The starting design is a 63-residue minibinder modelled against diadenosine hexaphosphate hydrolase. Every structure and effect described here comes from computation, not measurement.

Target: MSMSLYYKKIREKLGHELIFMPSVAAVIKNEQEDILFQYPGGEYWSLPAGAIEPGETPEEAVVREVWEETGLKVQVKKQKGVFGGEEYRHTYPNGDQVEYIVVVFECEITSGKLKSIDGESLKLQYFSLSEKPPLALPYPDKIFL

Starting design: NPSPSDSPEFKKMKEAYRAAVKKVQALKKAAKGKGDKEELAELDQLEKDLFFFFMFYYKLYRQ

The binder's second helix supplies most of the interface. Its Phe51 nestles among target Pro40, Tyr44, Trp45, Ser46 and Ala136, while Phe52 meets target His90, Tyr100, Ala136 and Leu137. Farther along, binder Lys59 and Arg62 pair with target glutamates. The first helix lies beside the target loop running from Pro40 to Glu43. Each new design is made from the best so far, called the parent.

What happens with F51Y and L60F?

The pair is computed to be unfavorable. Tyrosine adds a hydroxyl to the closely surrounded Phe51 ring, and phenylalanine enlarges Leu60, which rests on target Ser4. Crowding is possible, but the design has no reliable placement from which to judge.

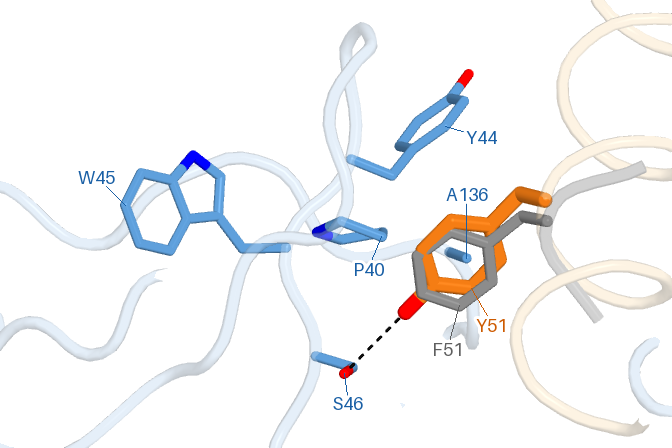
F51Y is shown among target Pro40, Tyr44, Trp45, Ser46 and Ala136, with the old side chain gray, the new orange and target residues blue. These views use one predicted model apiece and draw its polar contacts as dashes; only those that persist from model to model count as bonds in the text.

How do Y17T and F52Q fare?

They are predicted to diminish binding. In the parent, first-helix Tyr17 lies against target Pro40 and hydrogen-bonds to the target's Gly41 backbone. Exchanging both its ring and that of Phe52 for smaller polar groups probably sacrifices packing, though the new arrangement is uncertain.

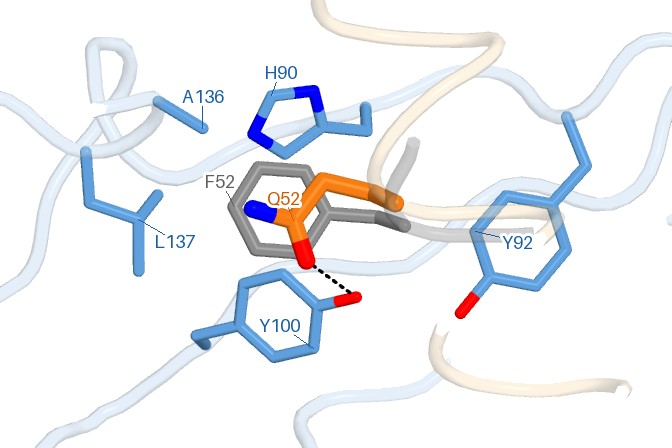
F52Q is shown with target His90, Tyr92, Tyr100, Ala136 and Leu137.

What about Y17Q with K48I?

This design is also computed to be unfavorable. Tyr17 again loses its ring, while flexible Lys48, which lies along target Tyr44 and Ala136, becomes a shorter, branched residue. Either could matter, and the new contacts cannot be established.

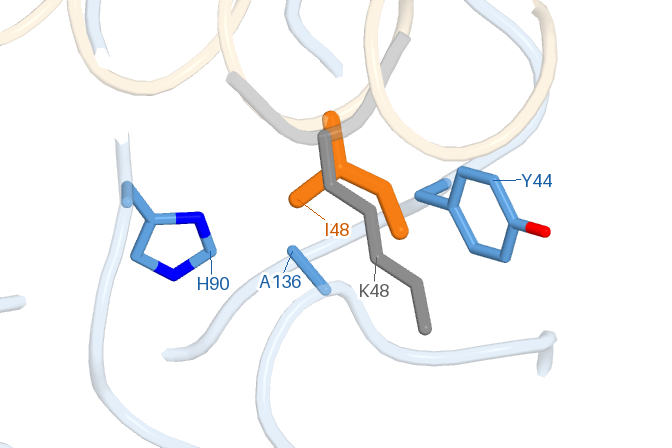
K48I appears beside target Tyr44, His90 and Ala136.

Does L50I make a difference?

Predicted binding is essentially unchanged, so the parent stays. Leu50 rests against target Pro93, whereas isoleucine, branching nearer the backbone, only grazes it. Close packing here seems to contribute little.

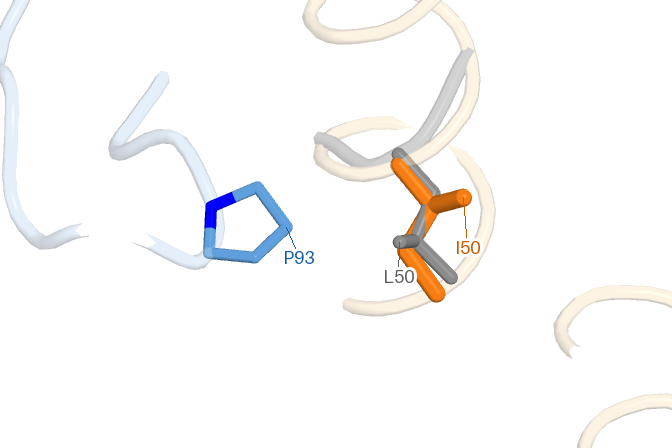
L50I appears beside target Pro93.

What do Y17L and F52L do together?

They are predicted to diminish binding. Leucine is hydrophobic but lacks the broad rings that meet target Pro40 and His90, and it cannot make the side-chain hydrogen bond of Tyr17. Hydrophobicity alone may be insufficient, although no dependable structure supports this reading.

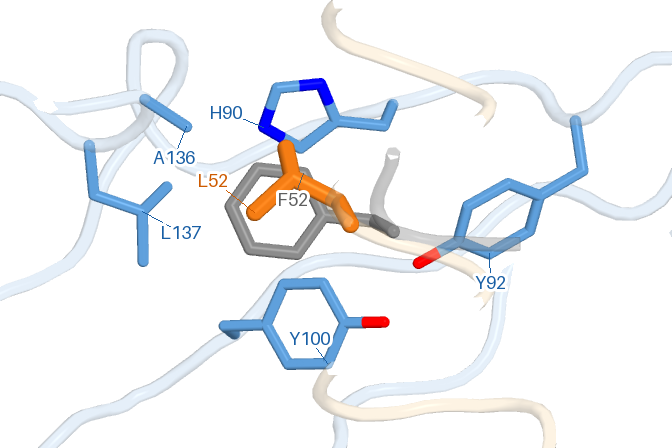
F52L is drawn with target His90, Tyr92, Tyr100, Ala136 and Leu137.

How does K48F combine with Y58R?

The computed effect is neutral, and neither is kept. Phe48 retains the lysine's neighbors and adds target His90. Arg58 still meets target Leu122 and gains a salt bridge to target Glu69. Losses elsewhere may offset this, as binder Asp44 and Glu47 give up interactions with target Tyr44.

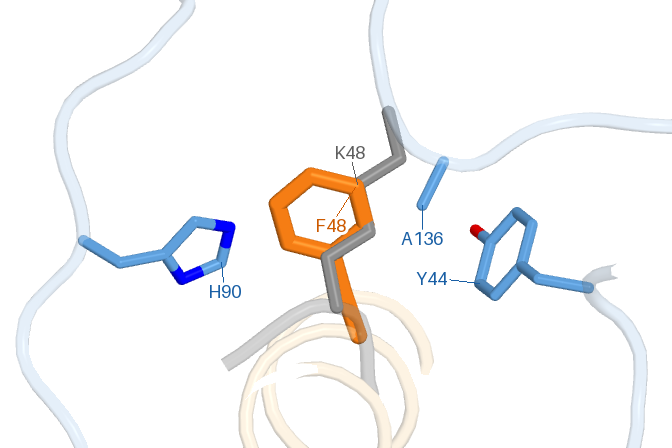
K48F is drawn with target Tyr44, His90 and Ala136.

What follows from R18K?

Predicted binding hardly moves, and arginine stays. On the first helix, Arg18 hydrogen-bonds to the backbone of target Pro40. Lysine preserves the positive charge, but the model is too uncertain to say whether that bond survives.

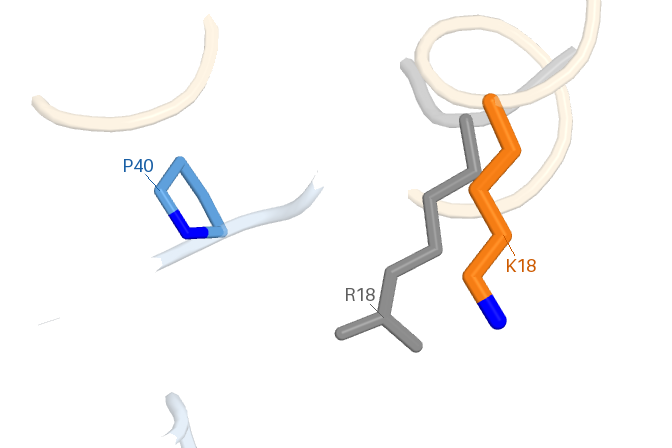
R18K is shown near target Pro40.

And S5E, in the binder's opening loop?

It too is computed to be neutral and is set aside. Ser5 has no steady partner, and glutamate merely brushes target Glu120 and Ser121. Elsewhere, binder Asn1 reaches target Trp67 while binder Leu60 leaves target Ser4.

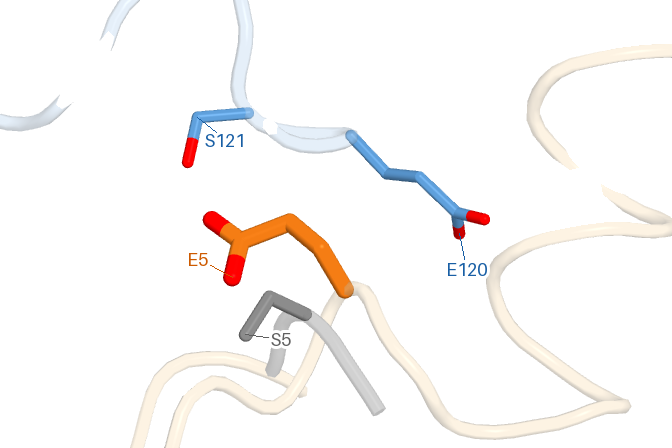
S5E is shown near target Glu120 and Ser121.

What comes of K14R with K22A?

This first-helix pair is predicted to boost binding greatly, and the design becomes the parent. Lys14 scarcely reaches target Glu120, but arginine's broad, charged tip forms a salt bridge with it and a hydrogen bond to target Ser121. Binder Pro4 and Ser5 also engage target Asp118. Position 22 has no steady contact either way, so Arg14 is the likelier cause, though it is not tested alone.

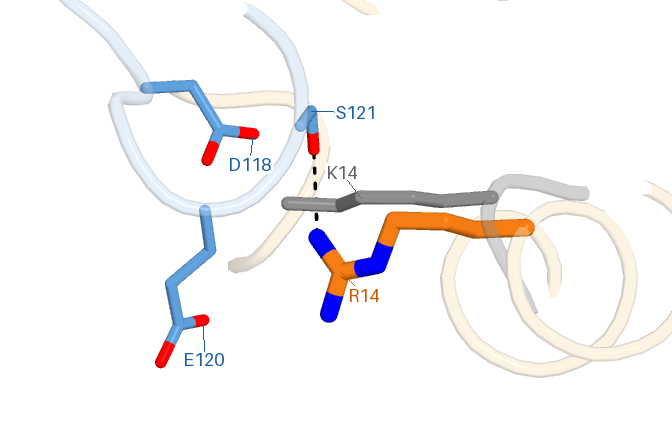
K14R appears with target Asp118, Glu120 and Ser121.

How does this parent respond to L50F and F52Y?

The combination is computed to be strongly unfavorable. Leu50, now only skimming target Pro93, becomes bulkier, and Phe52 gains a hydroxyl in a largely nonpolar site. Either might fit poorly, but no trustworthy placement emerges.

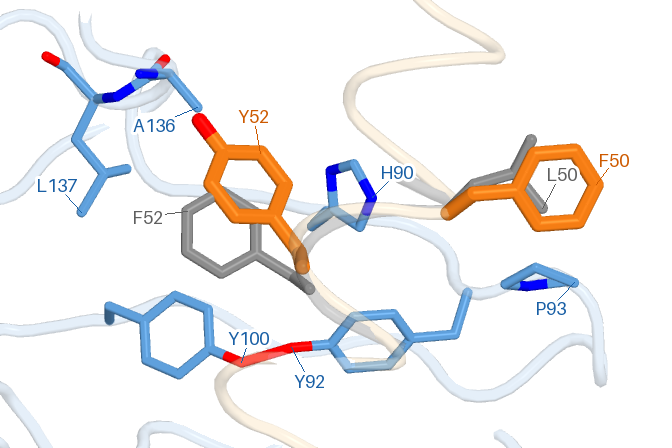
F52Y and L50F appear with target His90, Tyr92, Pro93, Tyr100, Ala136 and Leu137.

What does F56Y do alone?

It is predicted to boost binding and is carried forward. This second-helix ring stays against target Tyr92 and trades target Tyr7 for Met21. Binder Gln25 and Leu50 also settle back onto target Gly42 and Pro93, respectively. No hydrogen bond appears for the hydroxyl, so the benefit may lie in better seating.

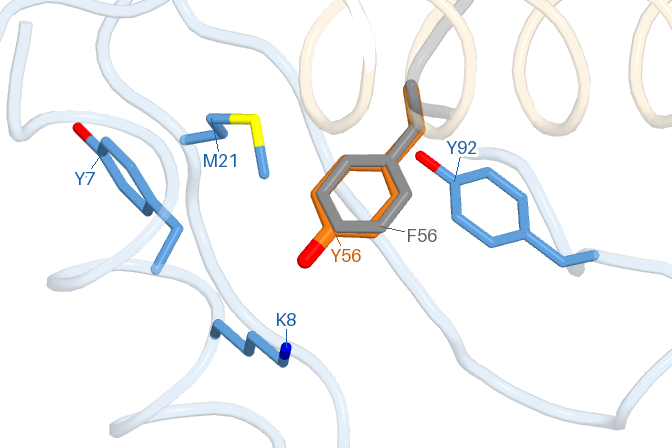
F56Y is drawn among target Tyr7, Lys8, Met21 and Tyr92.

Where do K28M and L50M lead?

They are predicted to diminish binding sharply. Uncharged Met28 loses the lysine's salt bridge to target Glu43, and Met50 makes only glancing contact with target Pro93. The binder shifts, and its opening loop loses bonds to target Asp118. Since L50I loosens the same proline contact harmlessly, the missing charge is a plausible cause, though not an isolated one.

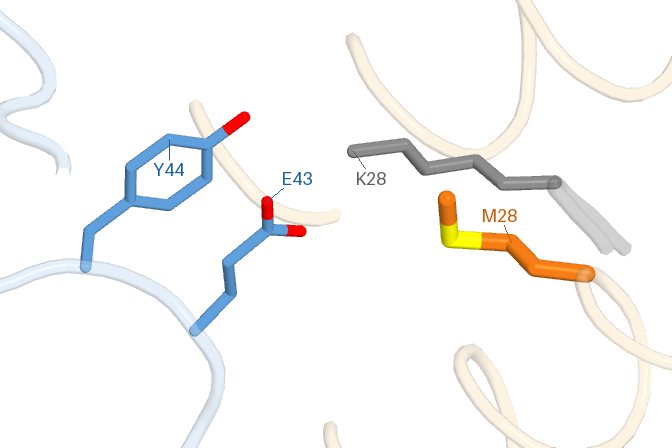
K28M is drawn beside target Glu43 and Tyr44.

What is the effect of R18A with F53H?

It is computed to be highly unfavorable. In this parent, Arg18 hydrogen-bonds to the target backbone at Pro40, Glu120 and Ser121, which alanine's side chain cannot do. His53 keeps the phenylalanine's contacts with target Tyr92 and Pro93, while bonds to target Asp118 are again lost. This points toward Arg18, without excluding a cost from the more polar ring.

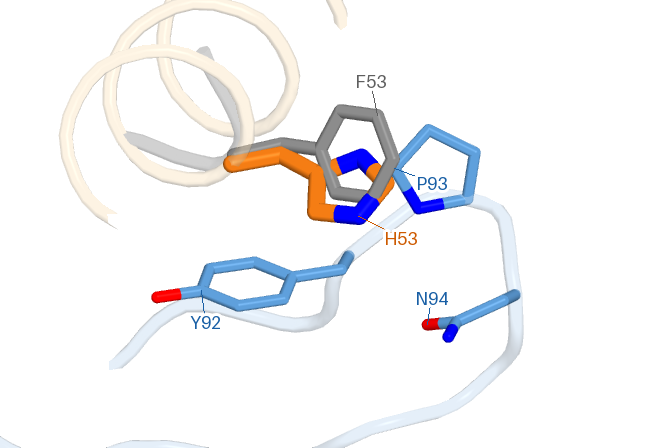
F53H is shown against target Tyr92, Pro93 and Asn94.

How do Q45R and F51H turn out?

Computed to be favorable, both pass into the new parent. Arg45 gives up the glutamine's hydrogen bond to target His90 and finds no steady partner. His51 retains most of the phenylalanine's packing and hydrogen-bonds to target Ser46. A compact polar ring may suit this pocket better than the longer tyrosine, although neither is tested alone.

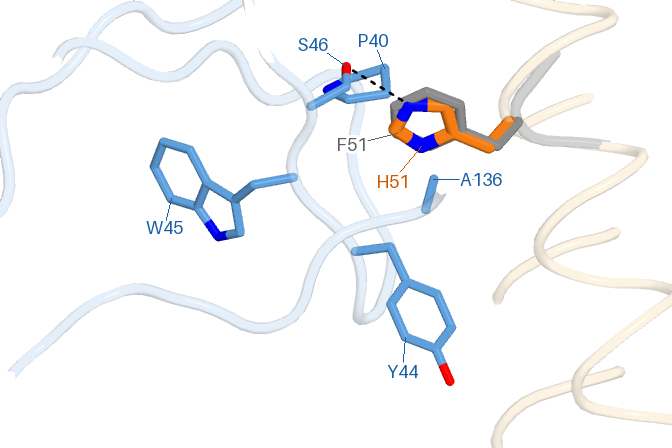
F51H is shown among target Pro40, Tyr44, Trp45, Ser46 and Ala136.

What if D49S accompanies F52L?

Together they are predicted to diminish binding substantially. Ser49 keeps a hydrogen bond to target His90 but loses the aspartate's packing there and on target Thr91. Leu52 meets target Tyr92 instead of Tyr100, and the binder moves, losing contacts with target Asp118. Shrinking both side chains may unseat the helix.

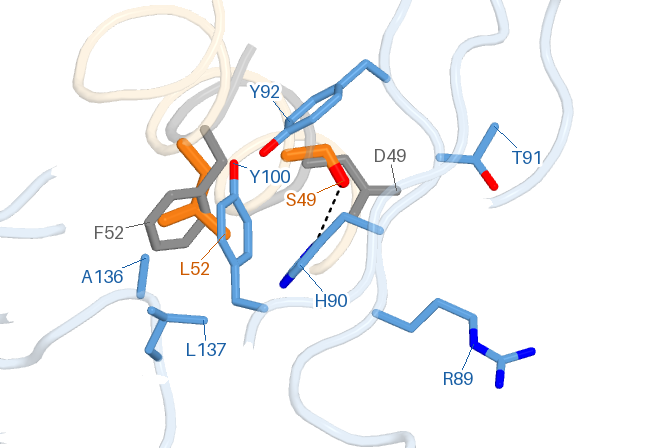
F52L and D49S appear with target residues including His90, Thr91, Tyr92 and Tyr100.

And F52L with Y58R?

This pairing is computed to be unfavorable. Leu52 keeps the phenylalanine's neighbors, perhaps filling the space less fully. Arg58 trades packing on target Asp118 and Ser121 for salt bridges to target Glu69 and Asp118, while binder Ser5 loses its hydrogen bonds to target Asp118 and Ser121. Arginine may be competing with the binder's own loop.

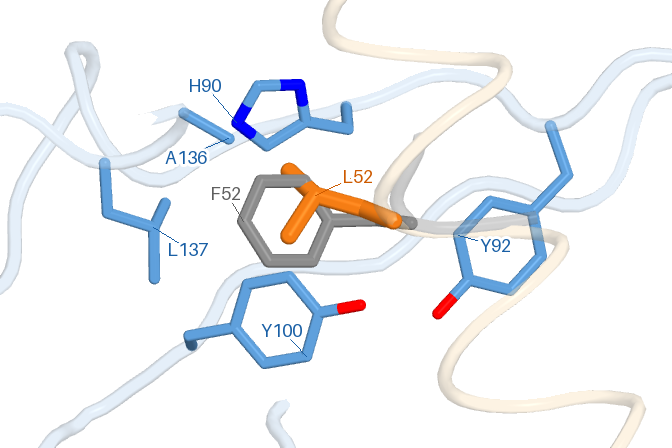
F52L appears among target His90, Tyr92, Tyr100, Ala136 and Leu137.

Which design is best overall?

It carries K14R, K22A, Q45R, F51H and F56Y, which together are predicted to boost binding greatly over the start, with a confidently modelled interface.

Final design: NPSPSDSPEFKKMREAYRAAVAKVQALKKAAKGKGDKEELAELDRLEKDLHFFFMYYYKLYRQ

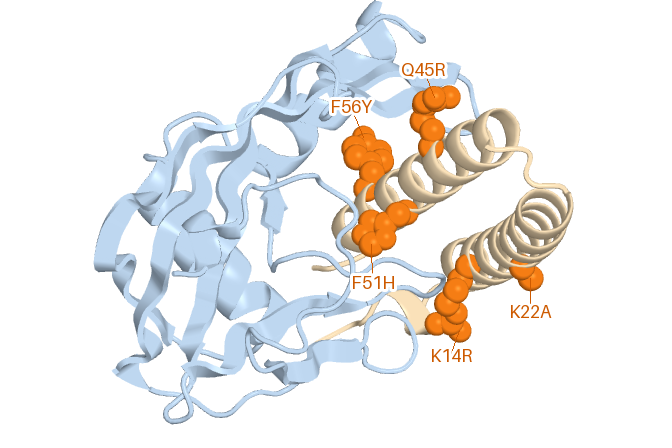
The final complex shows the target in pale blue, the binder in pale orange and side chains differing from the start as orange spheres.

What does this target want from a binder?

The predictions favor a second helix rich in rings: histidine at 51 beside target Ser46, phenylalanine at 52 against target His90 and Tyr100, and Phe53 and Tyr56 around target Tyr92. Around this core, they favor Arg14 and Lys28 facing target Glu120 and Glu43, Arg18 reaching the target backbone, and Asp49 on target His90.

They disfavor designs that remove the Tyr17 ring, replace Phe52 or strip away those flanking interactions. New salt bridges are not automatically helpful, and several unfavorable designs loosen the opening loop's hold on target Asp118. Because most replacements come in pairs, these individual preferences remain inferences, with Tyr56 the only predicted gain shown on its own.